# Side-chain replacements in a nanobody modelled against a dioxygenase ferredoxin

The target was the ferredoxin component of a benzene 1,2-dioxygenase system from Leptospiraceae, or possibly one domain of it. The site combined a short helix, several strands and loops bearing aspartates. The binder was a 123-residue nanobody, numbered sequentially along its chain.

Target sequence: MSFRKLAKLSEIENGKVKVIETRYNRIGITSLDGNIYAFEDVCTHDGEAISEGELCGDVITCPRHEAQFSIKTGKALCMPAVENLPVYPVRIVDDSVEVDLED

Starting nanobody: QVQLQESGGGLVQAGSSLRLACAATGSISNILNMGWYRQAPGKQRGMVAIIFRAGVTQYADSVKGRFTISRDNAKNTVYLQMNSLKPEDTATYYCHALKSLGGGYRNDVEHYWGQGTQVTVSS

A model of the two together, with the target as the first chain:
Amino acid sequence: MSFRKLAKLSEIENGKVKVIETRYNRIGITSLDGNIYAFEDVCTHDGEAISEGELCGDVITCPRHEAQFSIKTGKALCMPAVENLPVYPVRIVDDSVEVDLED
Amino acid sequence: QVQLQESGGGLVQAGSSLRLACAATGSISNILNMGWYRQAPGKQRGMVAIIFRAGVTQYADSVKGRFTISRDNAKNTVYLQMNSLKPEDTATYYCHALKSLGGGYRNDVEHYWGQGTQVTVSS
């Protein structure tokens, strides 16, 4: 367990994905109705970034293959995606968004 | 276990102002943010404004510069000042609170909704 500050809360816009690169991860962070979600910026179908895909509610759609994932649970929602999208625990400490990149 | 009571809606002409209020009662510790959402007939409920515990605010693009969310901590009440109202602002406005137990490995949250207050803006 290793919560790390990745962003300020003021940098997170509702319904938009902010991308943060760490040494080993590329993380998308978004706000949905005041709740903050963090996920790996990857389409598990083709390995490319998913952050430029359409975010409609809590579903993000891969721009290349239209694979869809829940950003709340990571669950793949249609046939082109084989594996779930990695999602990460988030907490808010004062004005900081902290993410548990785990391992 | 959180109760939200909205007030301040009504029928007004375009260009007018209204101020909505939302009082929170019950188990109100650990509320992370409160906000306003609106739903017009045939449309999905959408975010209007959110105020976080640290004072950070978020607004829908369609209301920026016209609406202001604020908080009175002594009354556990959040206000939405709505200026320069347009017919497009006509909707049921719902108060929302997001409650968490605080830190940990997940954002374990509970969503609480008011019953809504109608805002109607006539041209």
């Amino acid at each position: 367990m290793s919560f790390r500050k990745l962003a300020k809360l003021s940098e997170i816009e509702n319904g938009k994905v902010k991308v943060i690169e760490t040494r080993y991860n590329r993380i998308g962070i978004t706000s949905l109705d005041g709740n903050i979600y963090a996920f790996e910026d990857v389409c598990t179908h083709d390995g490319e970034a998913i952050s430029e895909g359409e975010l409609c509610g809590d579903v993000i759609t891969c721009p290349r293959h239209e694979a869809q994932f829940s950003i709340k649970t990571g669950k793949a929602l249609c046939m082109p995606a084989v594996e779930n999208l990695p999602v990460y625990p988030v907490r808010i400490v004062d004005d900081s968004v902290e993410v548990d990149l785990e391992d | 276990q959180v109760q939200l009571q909205e007030s301040g809606g009504g029928l007004v002409q375009a260009g007018s102002s209204l101020r909505l209020a939302c009082a929170a009662t019950g188990s109100i510790s650990n509320i992370l943010n409160m906000g306003w959402y609106r739903q017009a007939p045939g449309k999905q409920r959408g975010m209007v404004a959110i105020i976080f515990r640290a004072g950070v605010t978020q607004y829908a693009d369609s209301v920026k510069g016209r609406f202001t969310i604020s908080r009175d901590n002594a009354k556990n009440t959040v206000y939405l000042q709505m200026n320069s109202l347009k017919p497009e602002d006509t909707a049921t406005y719902y108060c929302h609170a997001l409650k968490s137990l605080g830190g940990g490995y997940r954002n374990d949250v509970e969503h609480y909704w008011g019953q809504g207050t109608q805002v109607t803006v006539s041209s």

Structures were predicted, and the effect of each sequence change was inferred from those models rather than measured. Each round altered the template, meaning the best design up to that point.

Initially, the nanobody's N33 (CDR1) and Y37 (framework) hydrogen-bonded to the target backbone at G34 and D33, respectively. CDR2 lay across target L9 and S10, while CDR3 reached target N35 and P89.

## Round 1: Q58H/G104Q

Q58 in CDR2 hydrogen-bonded to the backbone of target I12, and G104 in CDR3 grazed target R91. Introducing Q58H/G104Q was predicted to lower binding, and the template was kept. The variant could not be placed reliably. Histidine may have missed glutamine's hydrogen bond, or position 104 may have been unsuited to a side chain.

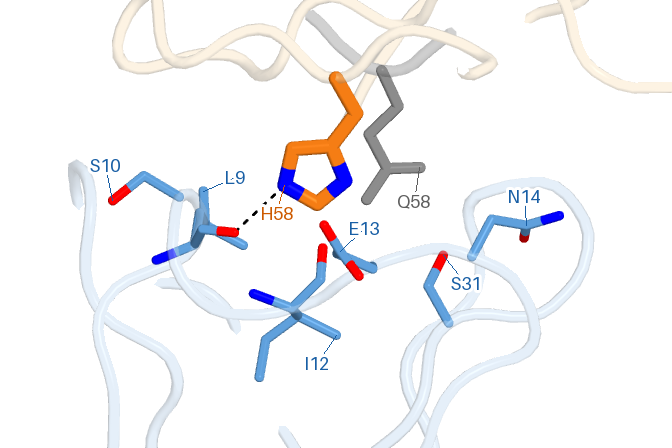
Q58H near target I12 and S31, with the old side chain gray, the new one orange and target residues blue. The close-ups each come from a single predicted structure, whose polar contacts are dashed; only those that persist from model to model count as bonds in the text.

## Round 2: L98I/R106L

In CDR3, L98 rested against target N35 and R106 against target P89. Against the template, L98I/R106L won on predicted affinity and took its place. I98 met target G34, while L106 settled against target I36 and I92 and formed a backbone-to-backbone hydrogen bond with V90. The nanobody's F52 also reached target I92. Leucine plausibly suited this hydrophobic patch better than charged arginine, although the two replacements were not tested separately.

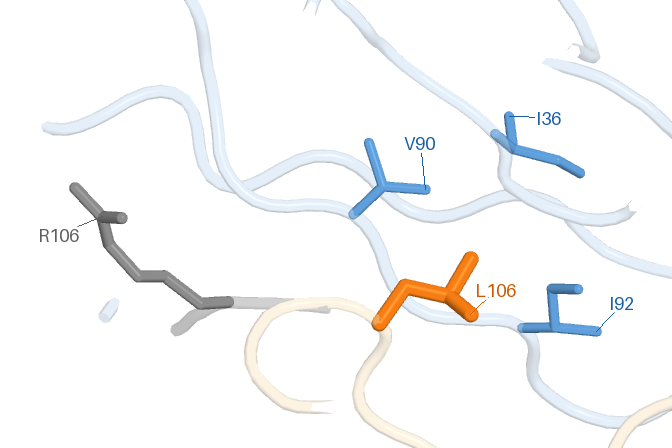
R106L beside target I36, V90 and I92, with the old binder laid onto the new pose.

## Round 3: H96F/I98D

H96 in CDR3 brushed target D33, and I98 lay against target G34. As a variant of the template, H96F/I98D was modelled as a far weaker binder and was dropped. No dependable pose emerged. Aspartate would have brought negative charge near target D33, and phenylalanine extra bulk, so either might have been responsible.

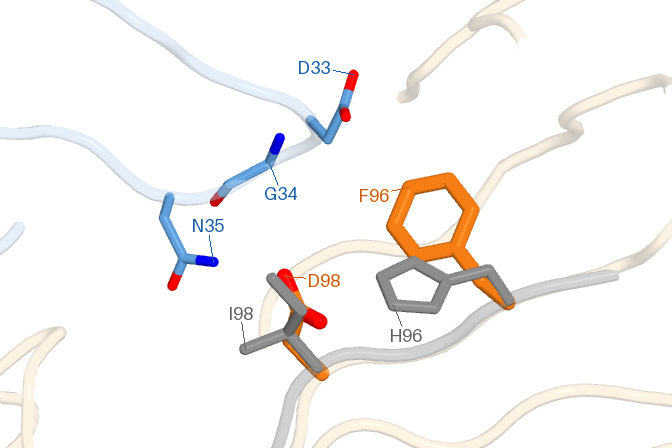
H96F/I98D near target D33, G34 and N35, laid onto the earlier design's pose.

## Round 4: I98Y/L106P

I98 touched target G34, while L106 contacted target I36 and I92 and bonded to the V90 backbone. Introducing I98Y/L106P sharply lowered predicted binding, so the template stood. The geometry of the complex was uncertain. Proline lacks an amide hydrogen and could have disrupted the backbone pairing, while tyrosine may have crowded the target loop.

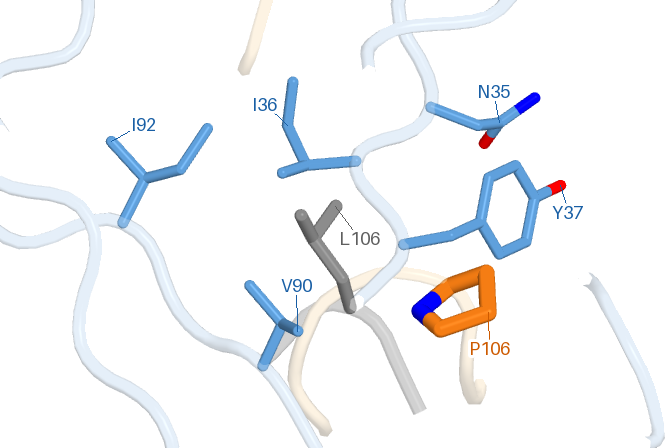
L106P beside target I36, V90 and I92.

## Round 5: A54N/H111L

A54 in CDR2 sat against target D95, and H111 in CDR3 had only marginal contact with target N35. Against the template, A54N/H111L lost heavily on computed affinity and was set aside. Without a credible pose, the cause remained open, although asparagine may have needed more room than alanine.

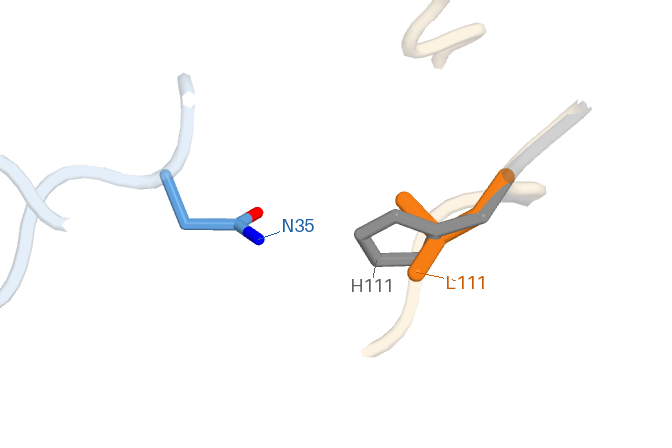
H111L near target N35, laid onto the earlier design's pose.

## Round 6: I98F/G104A

I98 adjoined target G34, and G104 skimmed target R91 and I92. The I98F/G104A variant was expected to bind far more weakly than the template and was discarded. It found no convincing position. An aromatic ring may have been too large at 98, and even a methyl group could have restricted the CDR3 backbone at 104.

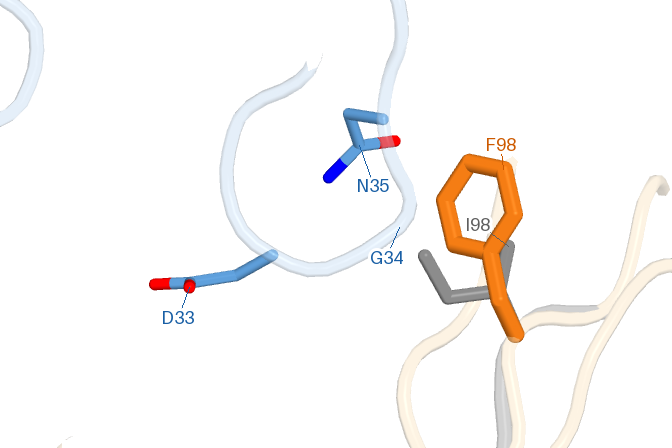
I98F near target D33, G34 and N35, laid onto the earlier design's pose.

## Round 7: F52M/A54R

In CDR2, F52 bridged target L9 and I92, and A54 met target D95. Introducing F52M/A54R was predicted to reduce binding greatly, leaving the template unchanged. The new contacts could not be established. Flexible methionine may have substituted poorly for a flat ring, and arginine's length may have outweighed its attraction to nearby aspartates.

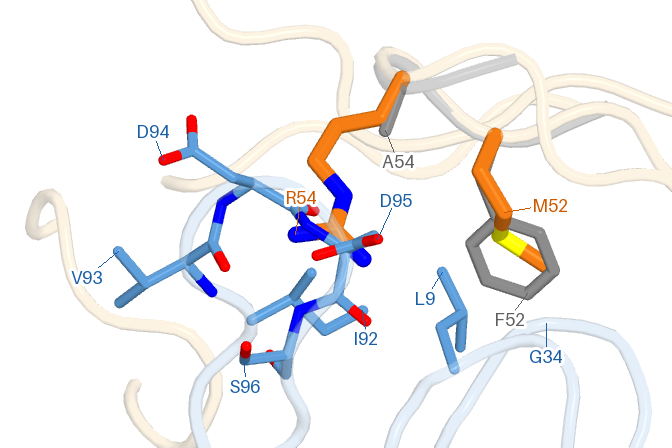
F52M/A54R near target L9, I92, D94 and D95, laid onto the earlier design's pose.

## Round 8: G103D

G103 in CDR3 made no consistent contact with the target. G103D beat the template on predicted affinity and was carried forward. The aspartate had no steady partner either, so the contacts did not explain the gain. Replacing glycine may have narrowed the range of shapes open to the loop.

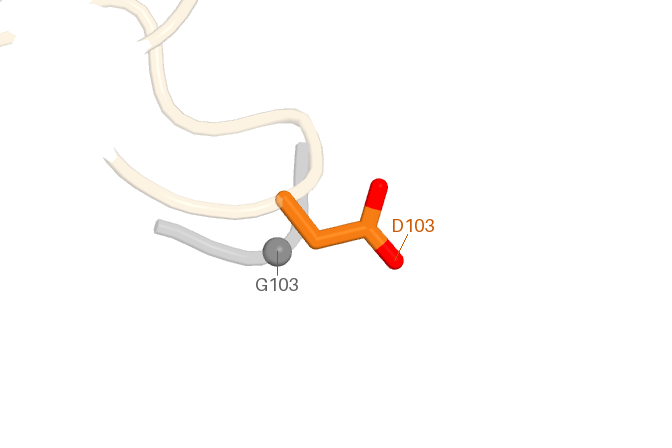
G103D, with no target residue close enough to be drawn.

## Round 9: F52P/I98M

F52 spanned target L9 and I92, and I98 now lay against target G34 and N35. As a variant of the template, F52P/I98M was a much weaker binder in the model and was not retained. Its placement was unresolved. Proline removed the aromatic surface and could have distorted CDR2, while methionine lacked isoleucine's compact branching.

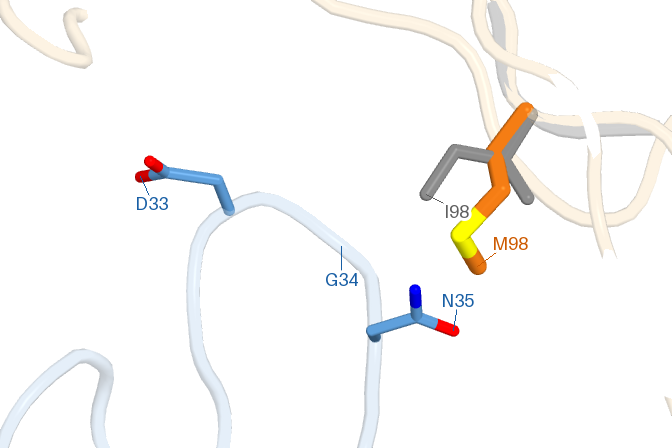
I98M near target D33, G34 and N35, laid onto the earlier design's pose.

## Round 10: V56Y

V56 in CDR2 rested on L9 and S10 of the target helix. Introducing V56Y alone lowered predicted binding steeply, and valine was kept. Tyrosine touched the same residues, but the nanobody's A54 lost contact with target D94. The larger ring probably displaced CDR2 without finding any new partner.

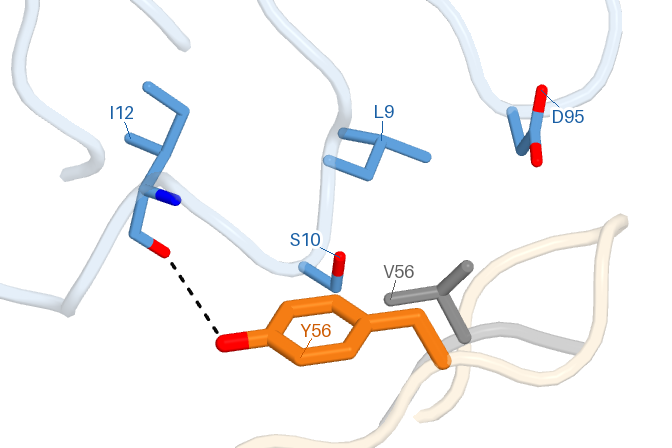
V56Y beside target L9, S10 and I12.

## Round 11: N33R/A54R

The nanobody's N33 hydrogen-bonded to the backbone of target G34, and A54 contacted target D94 and D95. Against the template, N33R/A54R fell far behind on computed affinity and was rejected.

R33 preserved the hydrogen bond and leaned on target G34, while R54 formed a salt bridge with target D94 but left D95. The nanobody's I50 shifted from target D33 to G34, and its M47 reached D33. Meanwhile, I98 lost target G34 and L106 lost its packing against target V90. Accommodating the long arginines apparently cost more than the salt bridge returned.

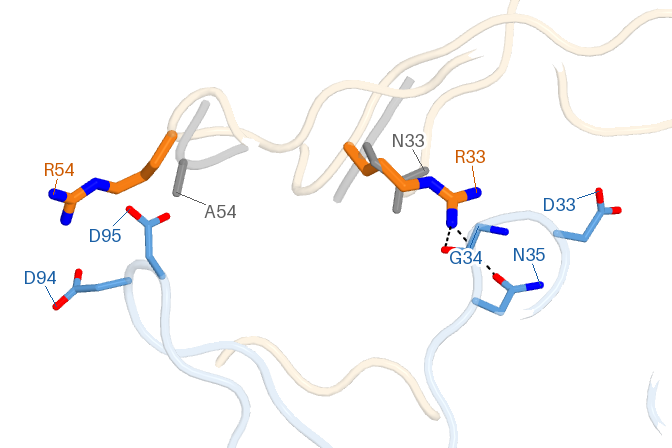
N33R/A54R near target G34, D94 and D95.

## Round 12: F52I/G104N

F52 contacted target L9 and I92, and G104 by this stage shared a backbone hydrogen bond with that same I92. The F52I/G104N variant was predicted to be a far weaker binder, and the template remained. No trustworthy complex was obtained. Isoleucine may have lacked the ring's reach, or asparagine may have disturbed the backbone pairing.

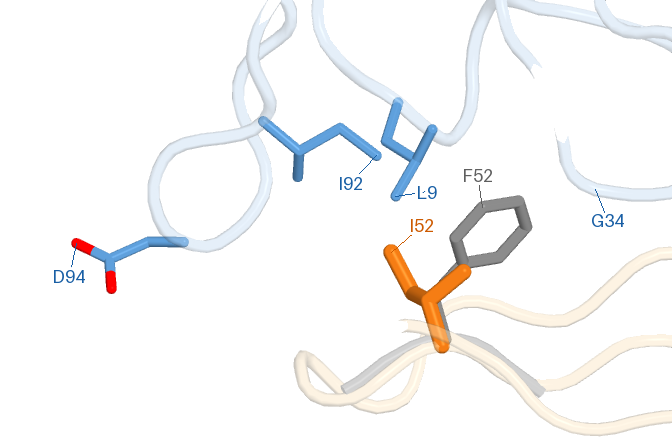
F52I near target L9 and I92, laid onto the earlier design's pose.

## Round 13: F52L/N107I

F52 lay between target L9 and I92, while N107 in CDR3 lightly touched target P89 and V90. Introducing F52L/N107I greatly lowered expected binding, and the pair was abandoned. The pose was again uncertain. Together with the earlier variants at 52, this suggested that hydrophobicity alone could not replace the ring, though each had included a second replacement.

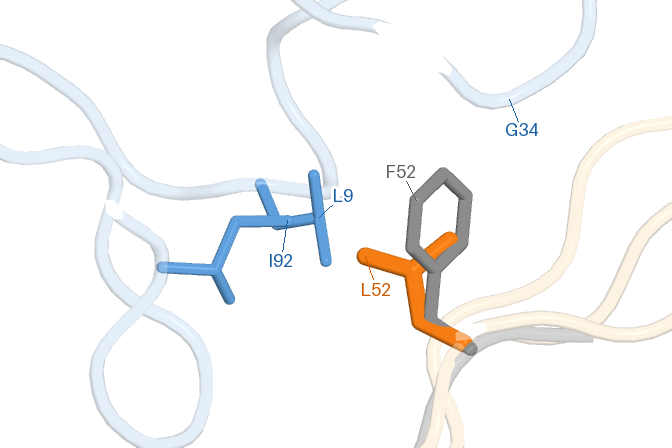
F52L near target L9 and I92, laid onto the earlier design's pose.

## Round 14: G104Y

G104 paired through its backbone with target I92. Against the template, G104Y lost on predicted affinity, so glycine stayed. Tyrosine reached target M1, F3 and P89, but the bond to I92 disappeared. The nanobody's Y105 left target F3 and R91 for N35 and a backbone bond with V90, and L106 lost target I36. CDR3 seemed to have slid along the target strand, trading its fit for less useful contacts.

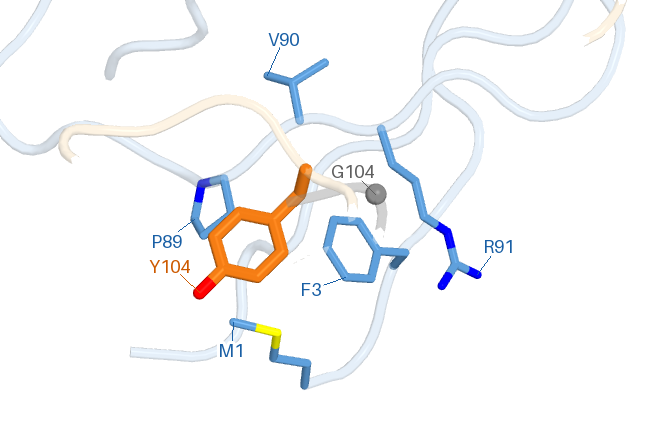
G104Y near target M1, F3 and P89, with the old binder laid onto the new pose.

## Round 15: I50Y/H96E

I50 in CDR2 pressed against target D33, which H96 only just reached. As a variant of the template, I50Y/H96E was computed to bind much more weakly and went no further. It could not be positioned with confidence. Tyrosine may have crowded that aspartate, and glutamate may have repelled it.

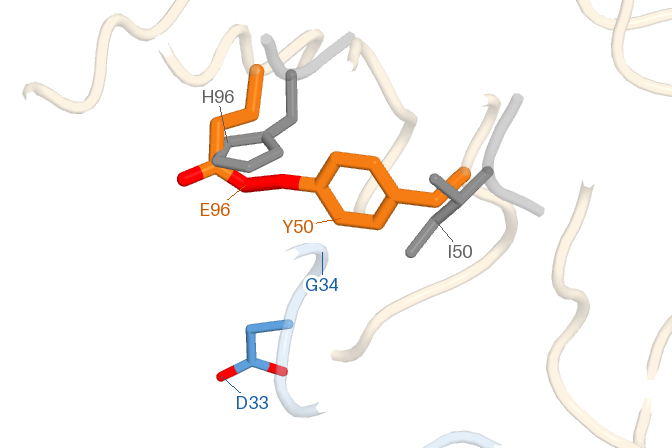
I50Y/H96E beside target D33 and G34.

## Round 16: R53S/Y105Q

R53 in CDR2 had no persistent target contact, and Y105 in CDR3 lay against target F3 and R91. Introducing R53S/Y105Q raised predicted binding, and the variant became the template. S53 likewise lacked a steady partner, while Q105 kept tyrosine's neighbours. An aromatic ring thus appeared dispensable at 105, but the contacts revealed neither why the pair helped nor which replacement mattered.

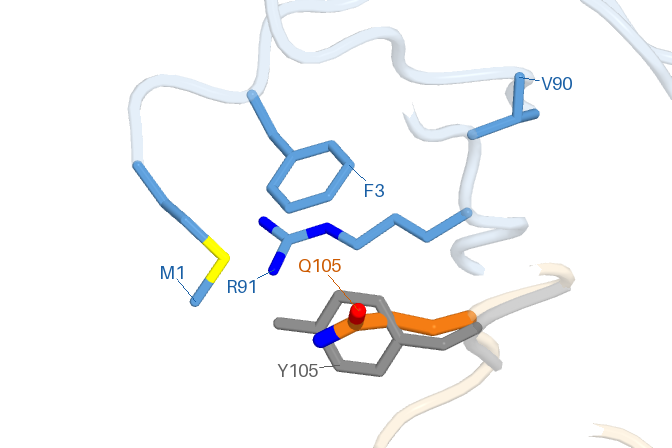
Y105Q beside target F3 and R91.

## Round 17: A54H/V56M

A54 touched target D94 and D95, and V56 touched target L9 and S10. Against the template, A54H/V56M lost by a wide margin on modelled affinity and was not adopted. No reliable pose was found. Both side chains grew, consistent with the earlier signs of limited room beneath CDR2.

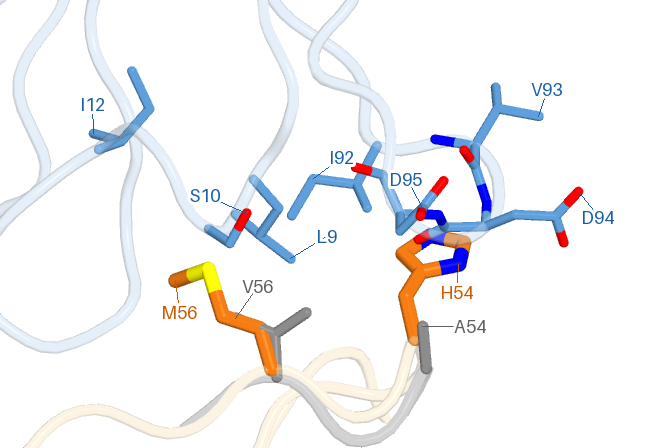
A54H/V56M near target L9, S10, D94 and D95, laid onto the earlier design's pose.

## The resulting design

The best design came from round 16 and carried R53S/L98I/G103D/Y105Q/R106L. It was predicted to bind far better than the starting nanobody, although its modelled interface was only moderately confident.

Final nanobody: QVQLQESGGGLVQAGSSLRLACAATGSISNILNMGWYRQAPGKQRGMVAIIFSAGVTQYADSVKGRFTISRDNAKNTVYLQMNSLKPEDTATYYCHAIKSLGDGQLNDVEHYWGQGTQVTVSS

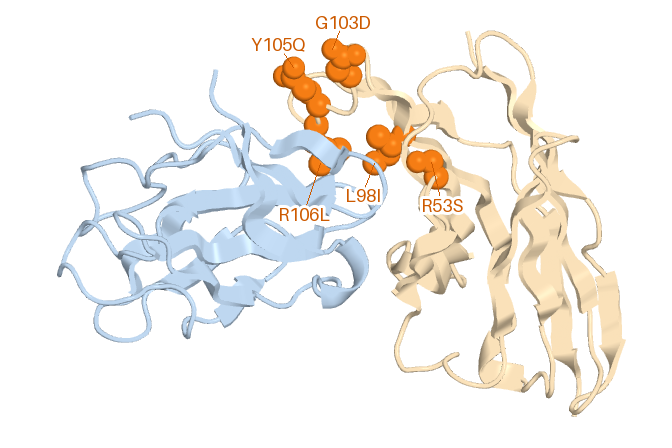
The whole final complex, with the target pale blue, the binder pale orange and side chains that differ from the start as orange spheres.

## What the predictions favored at this site

The predictions favored covering the target's hydrophobic residues while pairing with its exposed backbone. In CDR3, leucine at 106 contacted target N35, I36, V90 and I92. Backbone bonds from 106 to target V90 and from glycine 104 to target I92 held the loop along the strand. Glutamine at 105 sufficed against target F3 and R91, and aspartate at 103 helped without steady contact.

In CDR2, the preferred arrangement was phenylalanine at 52 between target L9 and I92, with small residues nearby: alanine at 54 against target D94 and D95, and valine at 56 against the helix. Glutamine at 58 hydrogen-bonded to target S31 and the I12 backbone. Around target D33 and G34, the nanobody's N33 and Y37 supplied hydrogen bonds, with compact isoleucines at 50 and 98. Framework M47, never varied, covered target N14.

The models argued against enlarging position 56 or 104, each shown by a single replacement. Paired replacements suggested, less firmly, avoiding loss of the ring at 52, proline at 106, bulk at 50, 54 or 98, and acidic side chains near target D33. Overall, they favored preserving a close fit over adding large side chains, even ones that offered a salt bridge.